# Substitutions in an antibody Fv modelled against a Streptomyces DUF7848 domain-containing protein

Target, a Streptomyces DUF7848 domain-containing protein: MPLPEPPRPPGWAFVEDASDSPAVHETECTTCGEGPEPTVSQDVAVRQLWCAEHAARTGHTGFLALRVGLLRAVAVDGVPH

Starting Fv: VH: QVQLTESGPGLVAPSQSLSITCTVSGFSLADYRFHWVRQPPGKGLEWLVVIRVDGSTSYNSALKSRLSISKDNSKSQVFLKMNSLQTDDTAMYYCARGKNMNYWGQGTTLTVSS VL: DIELTQSPATLSVTPGDSVSLSCRASQSVYARLHWYQQKSHESPRLLIKYVFLLHSGIPSRFSGSGSGTDFTLSINSVETEDFGMYFCQQNDEGSLTFGGGTKLEIK

A model of the two together, with the target as the first chain:
């Protein structure tokens, strides 16, 4: 049973911090463990094409989609800390 | 049903070449990438090489000059060759399938000794 | 080359103890860090992939954490079948490296 998502603290918003480290994407077939090469997996359209071609070749239709990104909490105007 | 089985010469003399074969069953070899990994007795795992679906390869940089990998899709076999064997090449040699090596063979032992 | 340093080299515990095994990378590997278990006289098996995702069939007492350069494998309440070697592994741009391993042994 999955855990509930944690509550967000009041007065904060979360923005993606992609300045020097853009989000990293990984894709992997859940049946056999294959996946696209890292350079191919960085574009969503290219990753989806790889998955479609893999499914056509193998019959495997399940894929892990992992995204690792950095967040920064920022204070919002007019909200107490 | 997915099986990987390594086979090789067992014992070879120094300076000779190693040729080992990974024979697979239960799936089409052409659809997956394969790795070779070795483990000296009582020591850790050392990755050697990968061959990808498209035939491209990457090698452990320290061993690249002595290694080659190839495959024959019609025979369901992946091959490792290593030249100029020394006694410290004595190890268990495994083949493994997939991006995150989620299937492994049982390994084949190579002893390099005079 | 990315080096993975595992510590401790050996961890002696009693069944029922909870333990943590460390893996440190020489540079960021993001979330491309995986864990393998190898029992005596067996082939390695994949335990955790992408830091925290349990491979199919792996008991929930295993968990992973960390990011970037510092990673931890945790075993909540060690069982007798858990004794053996544990290796971390990174996979970046066609280069693969294993850590030196941690031996988990019975006290």

The site spans target strands bearing Val24, Glu26, Glu28 and Leu66, an acidic loop from Thr31 to Glu37, and a helix bearing Arg57 and Thr58. The heavy chain mainly faces the loop and helix, and the light chain the strands. Numbering is sequential along each chain, and antibody residues are marked heavy or light.

All structures and binding effects described here are computed, not measured. Each variant is built on and compared with the baseline, the best design up to that point.

## Heavy Arg33Ile + light Leu53Gly

Heavy Arg33 in CDR-H1 forms salt bridges with target Glu34 and Glu37 and hydrogen-bonds to the Gly35 backbone, while light Leu53 in CDR-L2 rests on target Leu64. After both substitutions, predicted affinity falls, and the baseline stands. No reliable pose emerges. Removing a positive charge from the acidic loop is a plausible cause, but the two effects cannot be separated.

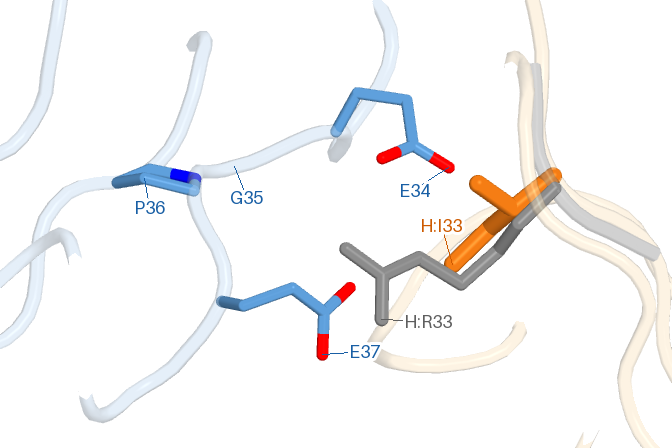
Heavy Arg33Ile, laid onto the baseline pose, near target Glu34, Gly35 and Glu37, with the old side chain gray, the new one orange and target residues blue. In every panel, a dashed line is a polar contact in that particular model; the text counts only contacts that most of the models share.

## Light Leu53Met

Light Leu53 makes a nonpolar contact with target Leu64. In the methionine mutant, predicted binding is preserved, and the baseline is unchanged. Methionine meets the same residue, suggesting that either hydrophobic side chain serves.

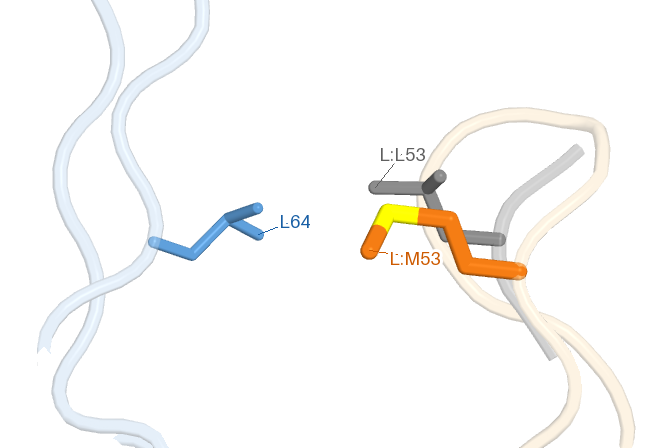
Light Leu53Met beside target Leu64.

## Heavy Asn102Val

Heavy Asn102 in CDR-H3 hydrogen-bonds to the backbone of target Cys32. Computationally, the valine variant binds comparably to the baseline, which is retained. Valine makes no persistent target contact, so the hydrogen bond appears dispensable.

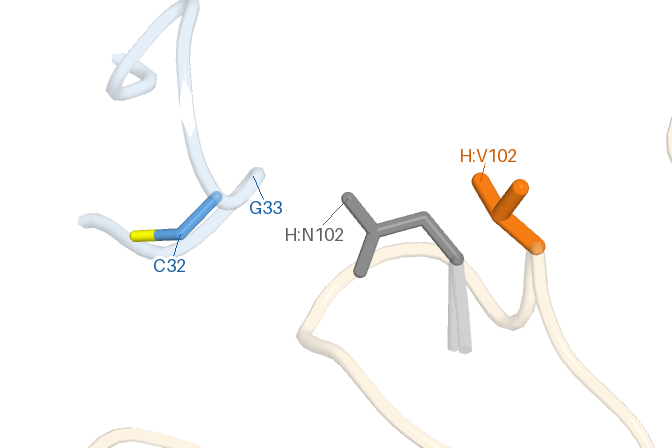
Heavy Asn102Val near target Cys32 and Gly33.

## Heavy Asp31Ile + Asn100Asp

Heavy Asp31 in CDR-H1 pairs with target Arg57 and lies against Thr58, while heavy Asn100 in CDR-H3 grazes target Glu28 and Gly33. In this variant the modelled interaction is essentially unaffected, and neither substitution is kept. Heavy Ile31 retains Thr58 but loses the salt bridge, and heavy Asp100 brings a like charge near target Glu28. These contacts do not explain the absence of a penalty.

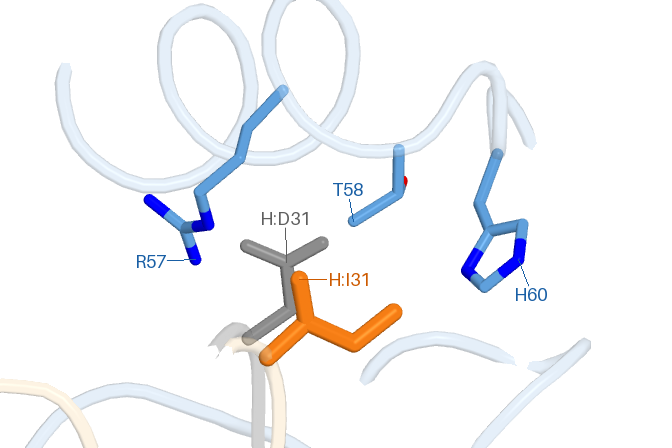
Heavy Asp31Ile near target Arg57, Thr58 and His60.

## Heavy Tyr32Val

Heavy Tyr32 in CDR-H1 packs against target Cys32 and Glu34. With valine here, predicted affinity improves, and the variant becomes the baseline. Valine keeps both contacts, while heavy Val53 now reaches target Glu34 and heavy Arg97 reaches target Cys32. A compact side chain may let its neighbours settle closer to the loop.

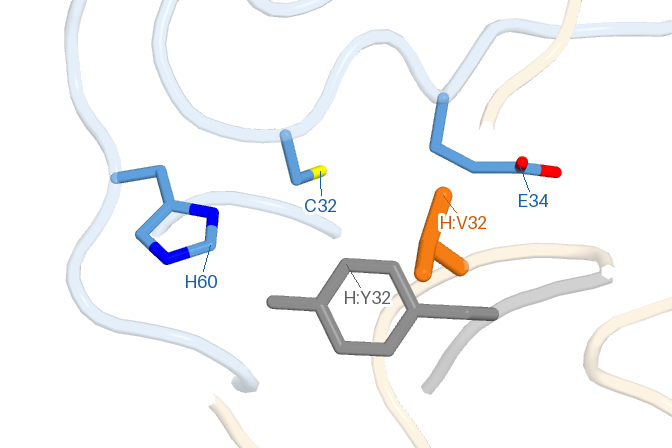
Heavy Tyr32Val near target Cys32, Glu34 and His60.

## Heavy Gly98Ala

Heavy Gly98 in CDR-H3 only brushes target Cys32 and Gly33. After Gly98Ala, the Fv shows a predicted gain in affinity, and alanine is carried forward. The methyl group meets target Gly33, heavy Arg97 trades packing on target Cys32 for a hydrogen bond to its backbone, and heavy Lys99 gains a backbone hydrogen bond with target Glu34. Alanine may fill a small gap and steady CDR-H3.

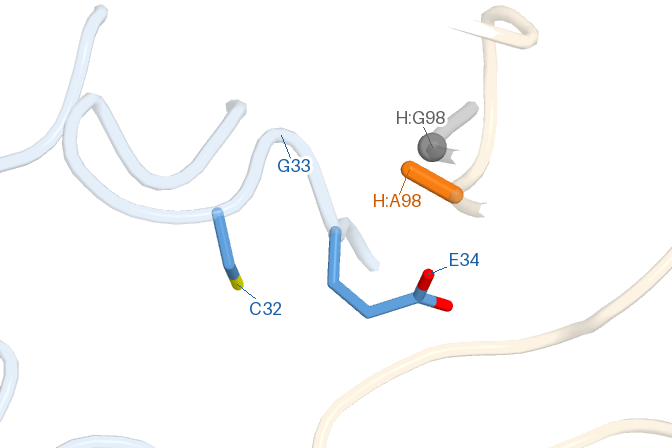
Heavy Gly98Ala near target Cys32, Gly33 and Glu34.

## Light Ala31Phe

Light Ala31 in CDR-L1 contacts target Val68. In the phenylalanine mutant, predicted binding is enhanced, making it the new baseline. The ring extends across target Ser21, Val24, Val68, Gly69 and Leu70, probably burying a largely nonpolar patch that alanine leaves open. Elsewhere, heavy Asp31 gains target His60, heavy Val53 moves from target Glu34 to Arg57, and light Leu53 leaves target Leu64.

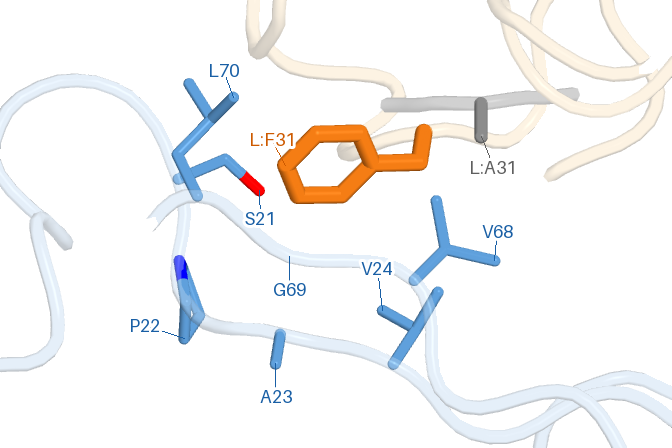
Light Ala31Phe among target Ser21, Val24, Val68, Gly69 and Leu70.

## Light Phe31Leu

Light Phe31 covers the target patch from Ser21 to Leu70. Computationally, the leucine variant binds less favourably, so phenylalanine stays. Leucine keeps target Ser21, Val24 and Val68 but misses Gly69 and Leu70, and light Tyr30 and Lys49 also lose packing. Hydrophobicity without the reach of a ring seems insufficient.

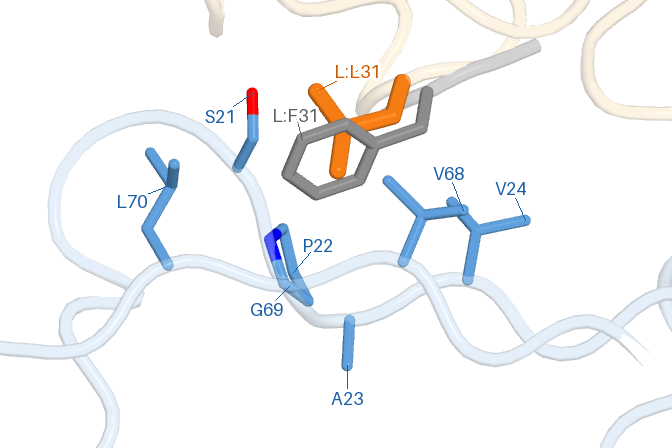
Light Phe31Leu among target Ser21, Val24, Val68, Gly69 and Leu70.

## Heavy Ala98Gly + light Tyr50Arg

Heavy Ala98 touches target Gly33, and light Tyr50 in CDR-L2 lies on target Glu26 and Leu66. In this variant the modelled interaction is strongly disfavoured, and both substitutions are discarded. Light Arg50 keeps that packing and adds salt bridges with target Glu26 and Glu28, but heavy Gly98 has no stable contact, and heavy Asp31 and Val32 lose packing. Reversing the earlier alanine gain probably contributes; the arginine's share is unresolved.

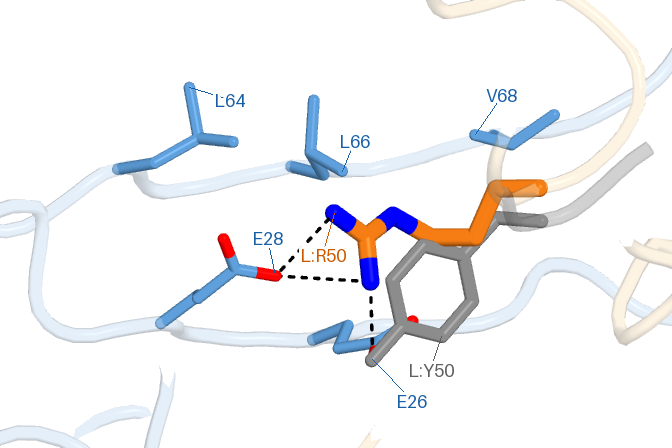
Light Tyr50Arg near target Glu26, Glu28 and Leu66.

## Heavy Lys99Arg

Heavy Lys99 in CDR-H3 forms a salt bridge with target Glu26, makes a backbone hydrogen bond with Glu34 and packs against Gly35. With arginine, predicted affinity worsens, so lysine remains. Arginine keeps these interactions and adds packing on target Pro38 and hydrogen bonds to the Thr27 and Pro36 backbones, while light Arg32 shifts its packing from target Val24 to Glu26. The contacts offer no clear reason for the loss.

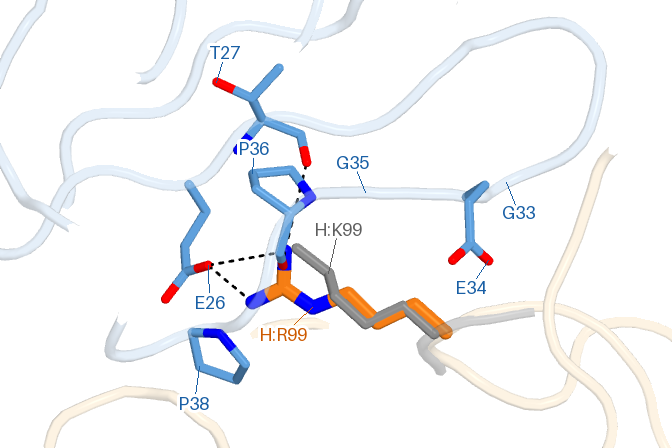
Heavy Lys99Arg near target Glu26, Thr27, Glu34, Gly35, Pro36 and Pro38.

## Light Phe31Tyr + Arg32Tyr

In CDR-L1, light Phe31 covers the nonpolar patch, while light Arg32 contacts target Val24 and Pro38 and pairs with Glu26. After both substitutions, predicted affinity rises, and the pair enters the baseline. Light Tyr31 keeps the phenylalanine's contacts. Light Tyr32 packs against target Val24, Glu26 and Pro38 and hydrogen-bonds to Glu26 and Gln42, while heavy Ala98 loses target Gly33 and heavy Arg33 loses a backbone hydrogen bond. A ring with a hydroxyl may suit this mixed surface, though neither substitution can be credited alone.

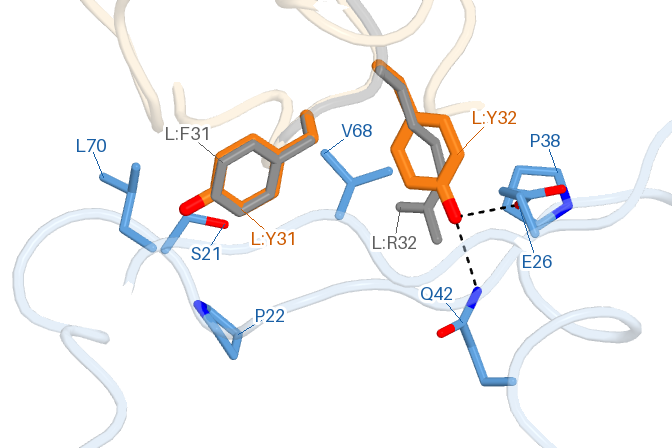
Light Phe31Tyr + Arg32Tyr near target Ser21, Glu26, Pro38, Gln42, Val68 and Leu70.

## Heavy Arg52Asn

Heavy Arg52 in CDR-H2 forms a salt bridge with target Glu37. In the asparagine mutant, predicted binding is preserved, and the baseline keeps arginine. Asparagine makes no lasting contact. The bridge may matter little because heavy Arg33 also engages target Glu37.

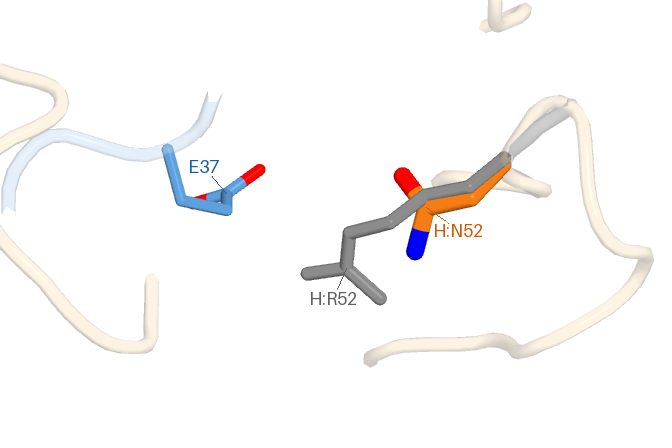
Heavy Arg52Asn near target Glu37.

## Light Tyr32Ser

Light Tyr32 packs against target Val24, Glu26 and Pro38 and hydrogen-bonds to Glu26 and Gln42. Computationally, the serine variant compares unfavourably with the baseline and is dropped. Serine only skims target Glu26 and Pro38, although heavy Arg33 regains its backbone hydrogen bond with target Glu34. The hydroxyl apparently needs the ring to position it and supply packing.

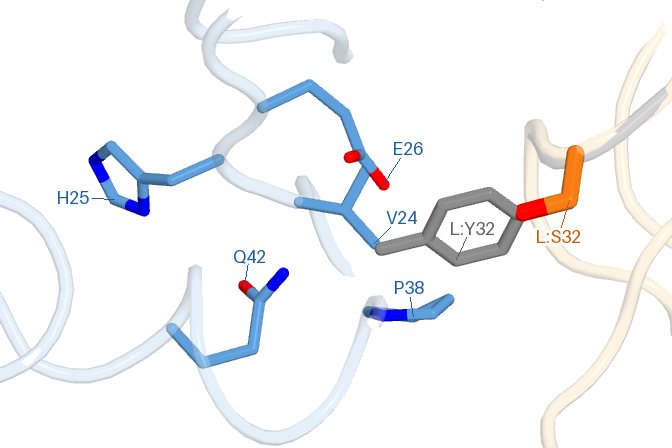
Light Tyr32Ser near target Val24, Glu26, Pro38 and Gln42.

## Heavy Arg52Tyr

Heavy Arg52 still pairs with target Glu37. With tyrosine in its place, the modelled interaction is largely unaffected, and the baseline stands. The ring scarcely meets Glu37, again suggesting that this salt bridge contributes little.

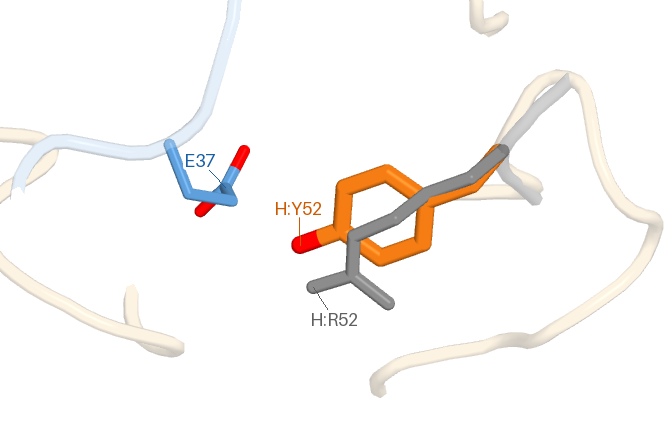
Heavy Arg52Tyr near target Glu37.

## Light Tyr31Ile

Light Tyr31 spans target Ser21, Val24, Val68, Gly69 and Leu70. With isoleucine, predicted affinity worsens, so tyrosine is retained. Isoleucine reaches only the two valines, and light Tyr30 loses target Pro22; added contacts from heavy Arg33, Ala98 and Asn100 do not compensate. Like leucine, isoleucine seems too small to cover the patch.

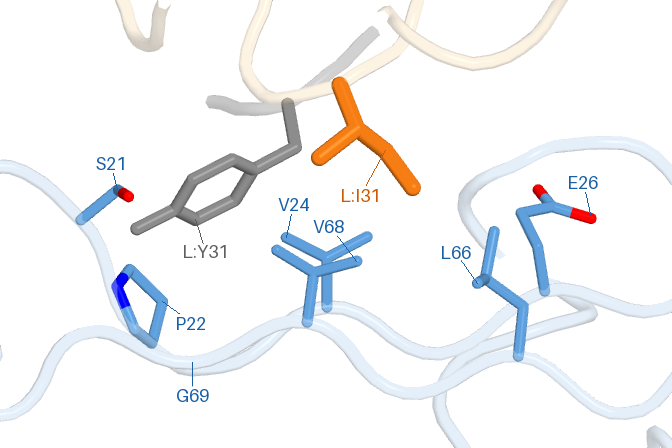
Light Tyr31Ile near target Ser21, Val24, Val68 and Gly69.

## Light Asp92Glu

Light Asp92 in CDR-L3 lies marginally in contact with target Pro38. After Asp92Glu, predicted affinity is on a par with the baseline, which is kept. Glutamate remains equally peripheral, so its extra length probably gains nothing.

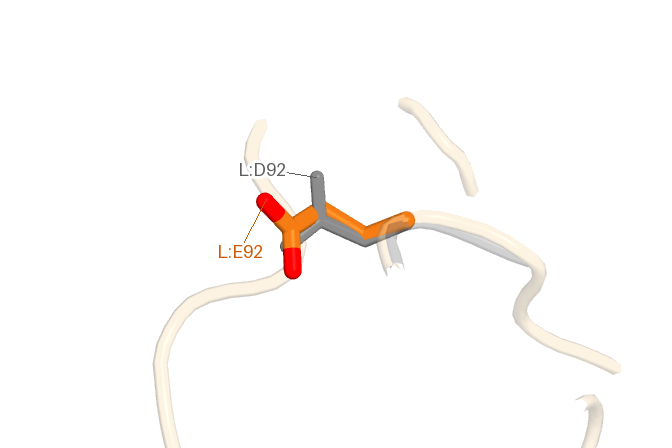
Light Asp92Glu, with no target residue close enough to be drawn.

## Heavy Val32Lys

Heavy Val32 sits against target Cys32 and Glu34. In the lysine mutant, predicted binding is diminished, and valine stays. Lysine keeps both contacts but forms no salt bridge. Despite gains nearby, heavy Ala30 loses its backbone hydrogen bond with target Arg57, heavy Asp31 loses target His60, and heavy Arg33 loses packing on target Glu34. As with tyrosine, a larger side chain may hinder the seating of CDR-H1.

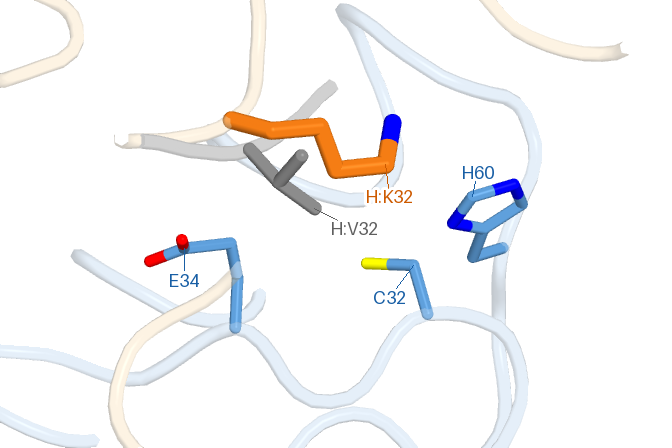
Heavy Val32Lys near target Cys32, Glu34 and His60.

## Light Tyr50Pro

Light Tyr50 lies across target Glu26, Leu66 and Val68. Computationally, the proline variant binds far less favourably, and the baseline is retained. Proline hardly reaches target Glu26 or Leu66, light Tyr32 loses its hold on target Glu26, and light Tyr31 loses target Gly69, despite new heavy-chain hydrogen bonds. Removing the ring probably unsettles the neighbouring tyrosines, and proline may also distort CDR-L2.

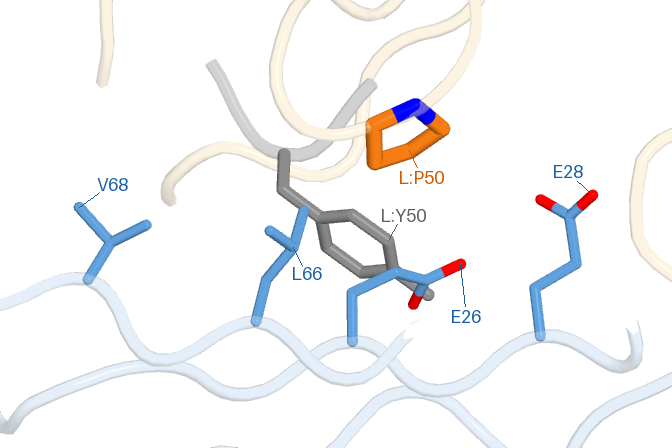
Light Tyr50Pro near target Glu26, Glu28, Leu66 and Val68.

## The final design

The best design carries heavy Tyr32Val + Gly98Ala and light Ala31Tyr + Arg32Tyr. It is predicted to bind far better than the starting Fv, with a confidently modelled interface.

Final Fv: VH: QVQLTESGPGLVAPSQSLSITCTVSGFSLADVRFHWVRQPPGKGLEWLVVIRVDGSTSYNSALKSRLSISKDNSKSQVFLKMNSLQTDDTAMYYCARAKNMNYWGQGTTLTVSS VL: DIELTQSPATLSVTPGDSVSLSCRASQSVYYYLHWYQQKSHESPRLLIKYVFLLHSGIPSRFSGSGSGTDFTLSINSVETEDFGMYFCQQNDEGSLTFGGGTKLEIK

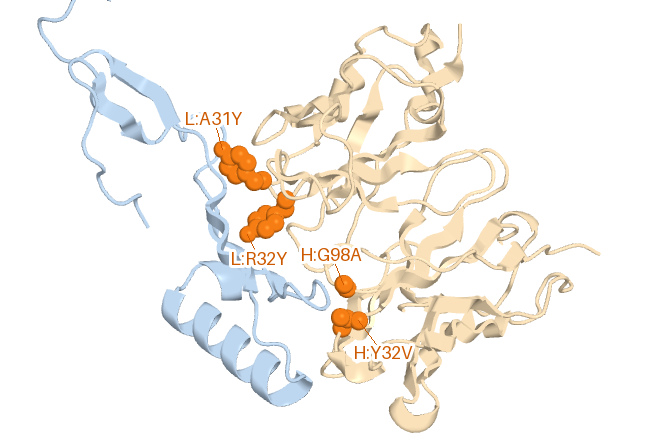
The final complex, with the target pale blue, the Fv pale orange and side chains that differ from the start as orange spheres.

## What the target wants from a binder

On the strand face, the predictions favour aromatic side chains. Light position 31 does best with a ring broad enough to cover target Val24, Val68, Gly69 and Leu70. Tyrosine at light 32 combines packing with hydrogen bonds to target Glu26 and Gln42, and light Tyr50 covers target Glu26, Leu66 and Val68.

Against the acidic loop, they favour compact nonpolar residues, valine at heavy 32 and alanine at heavy 98, alongside lysine at heavy 99 to pair with target Glu26. Heavy Arg33, which bridges target Glu34 and Glu37, appears worth keeping, although it is replaced only within a pair. Heavy positions 52 and 102 and light positions 53 and 92 tolerate the single substitutions tried.

The predictions argue against alanine or branched aliphatic residues at light 31, serine at light 32, proline at light 50, large side chains at heavy 32 and arginine at heavy 99. Although the site is acidic, added positive charge does not by itself improve predicted binding, and close fit appears to be the better guide.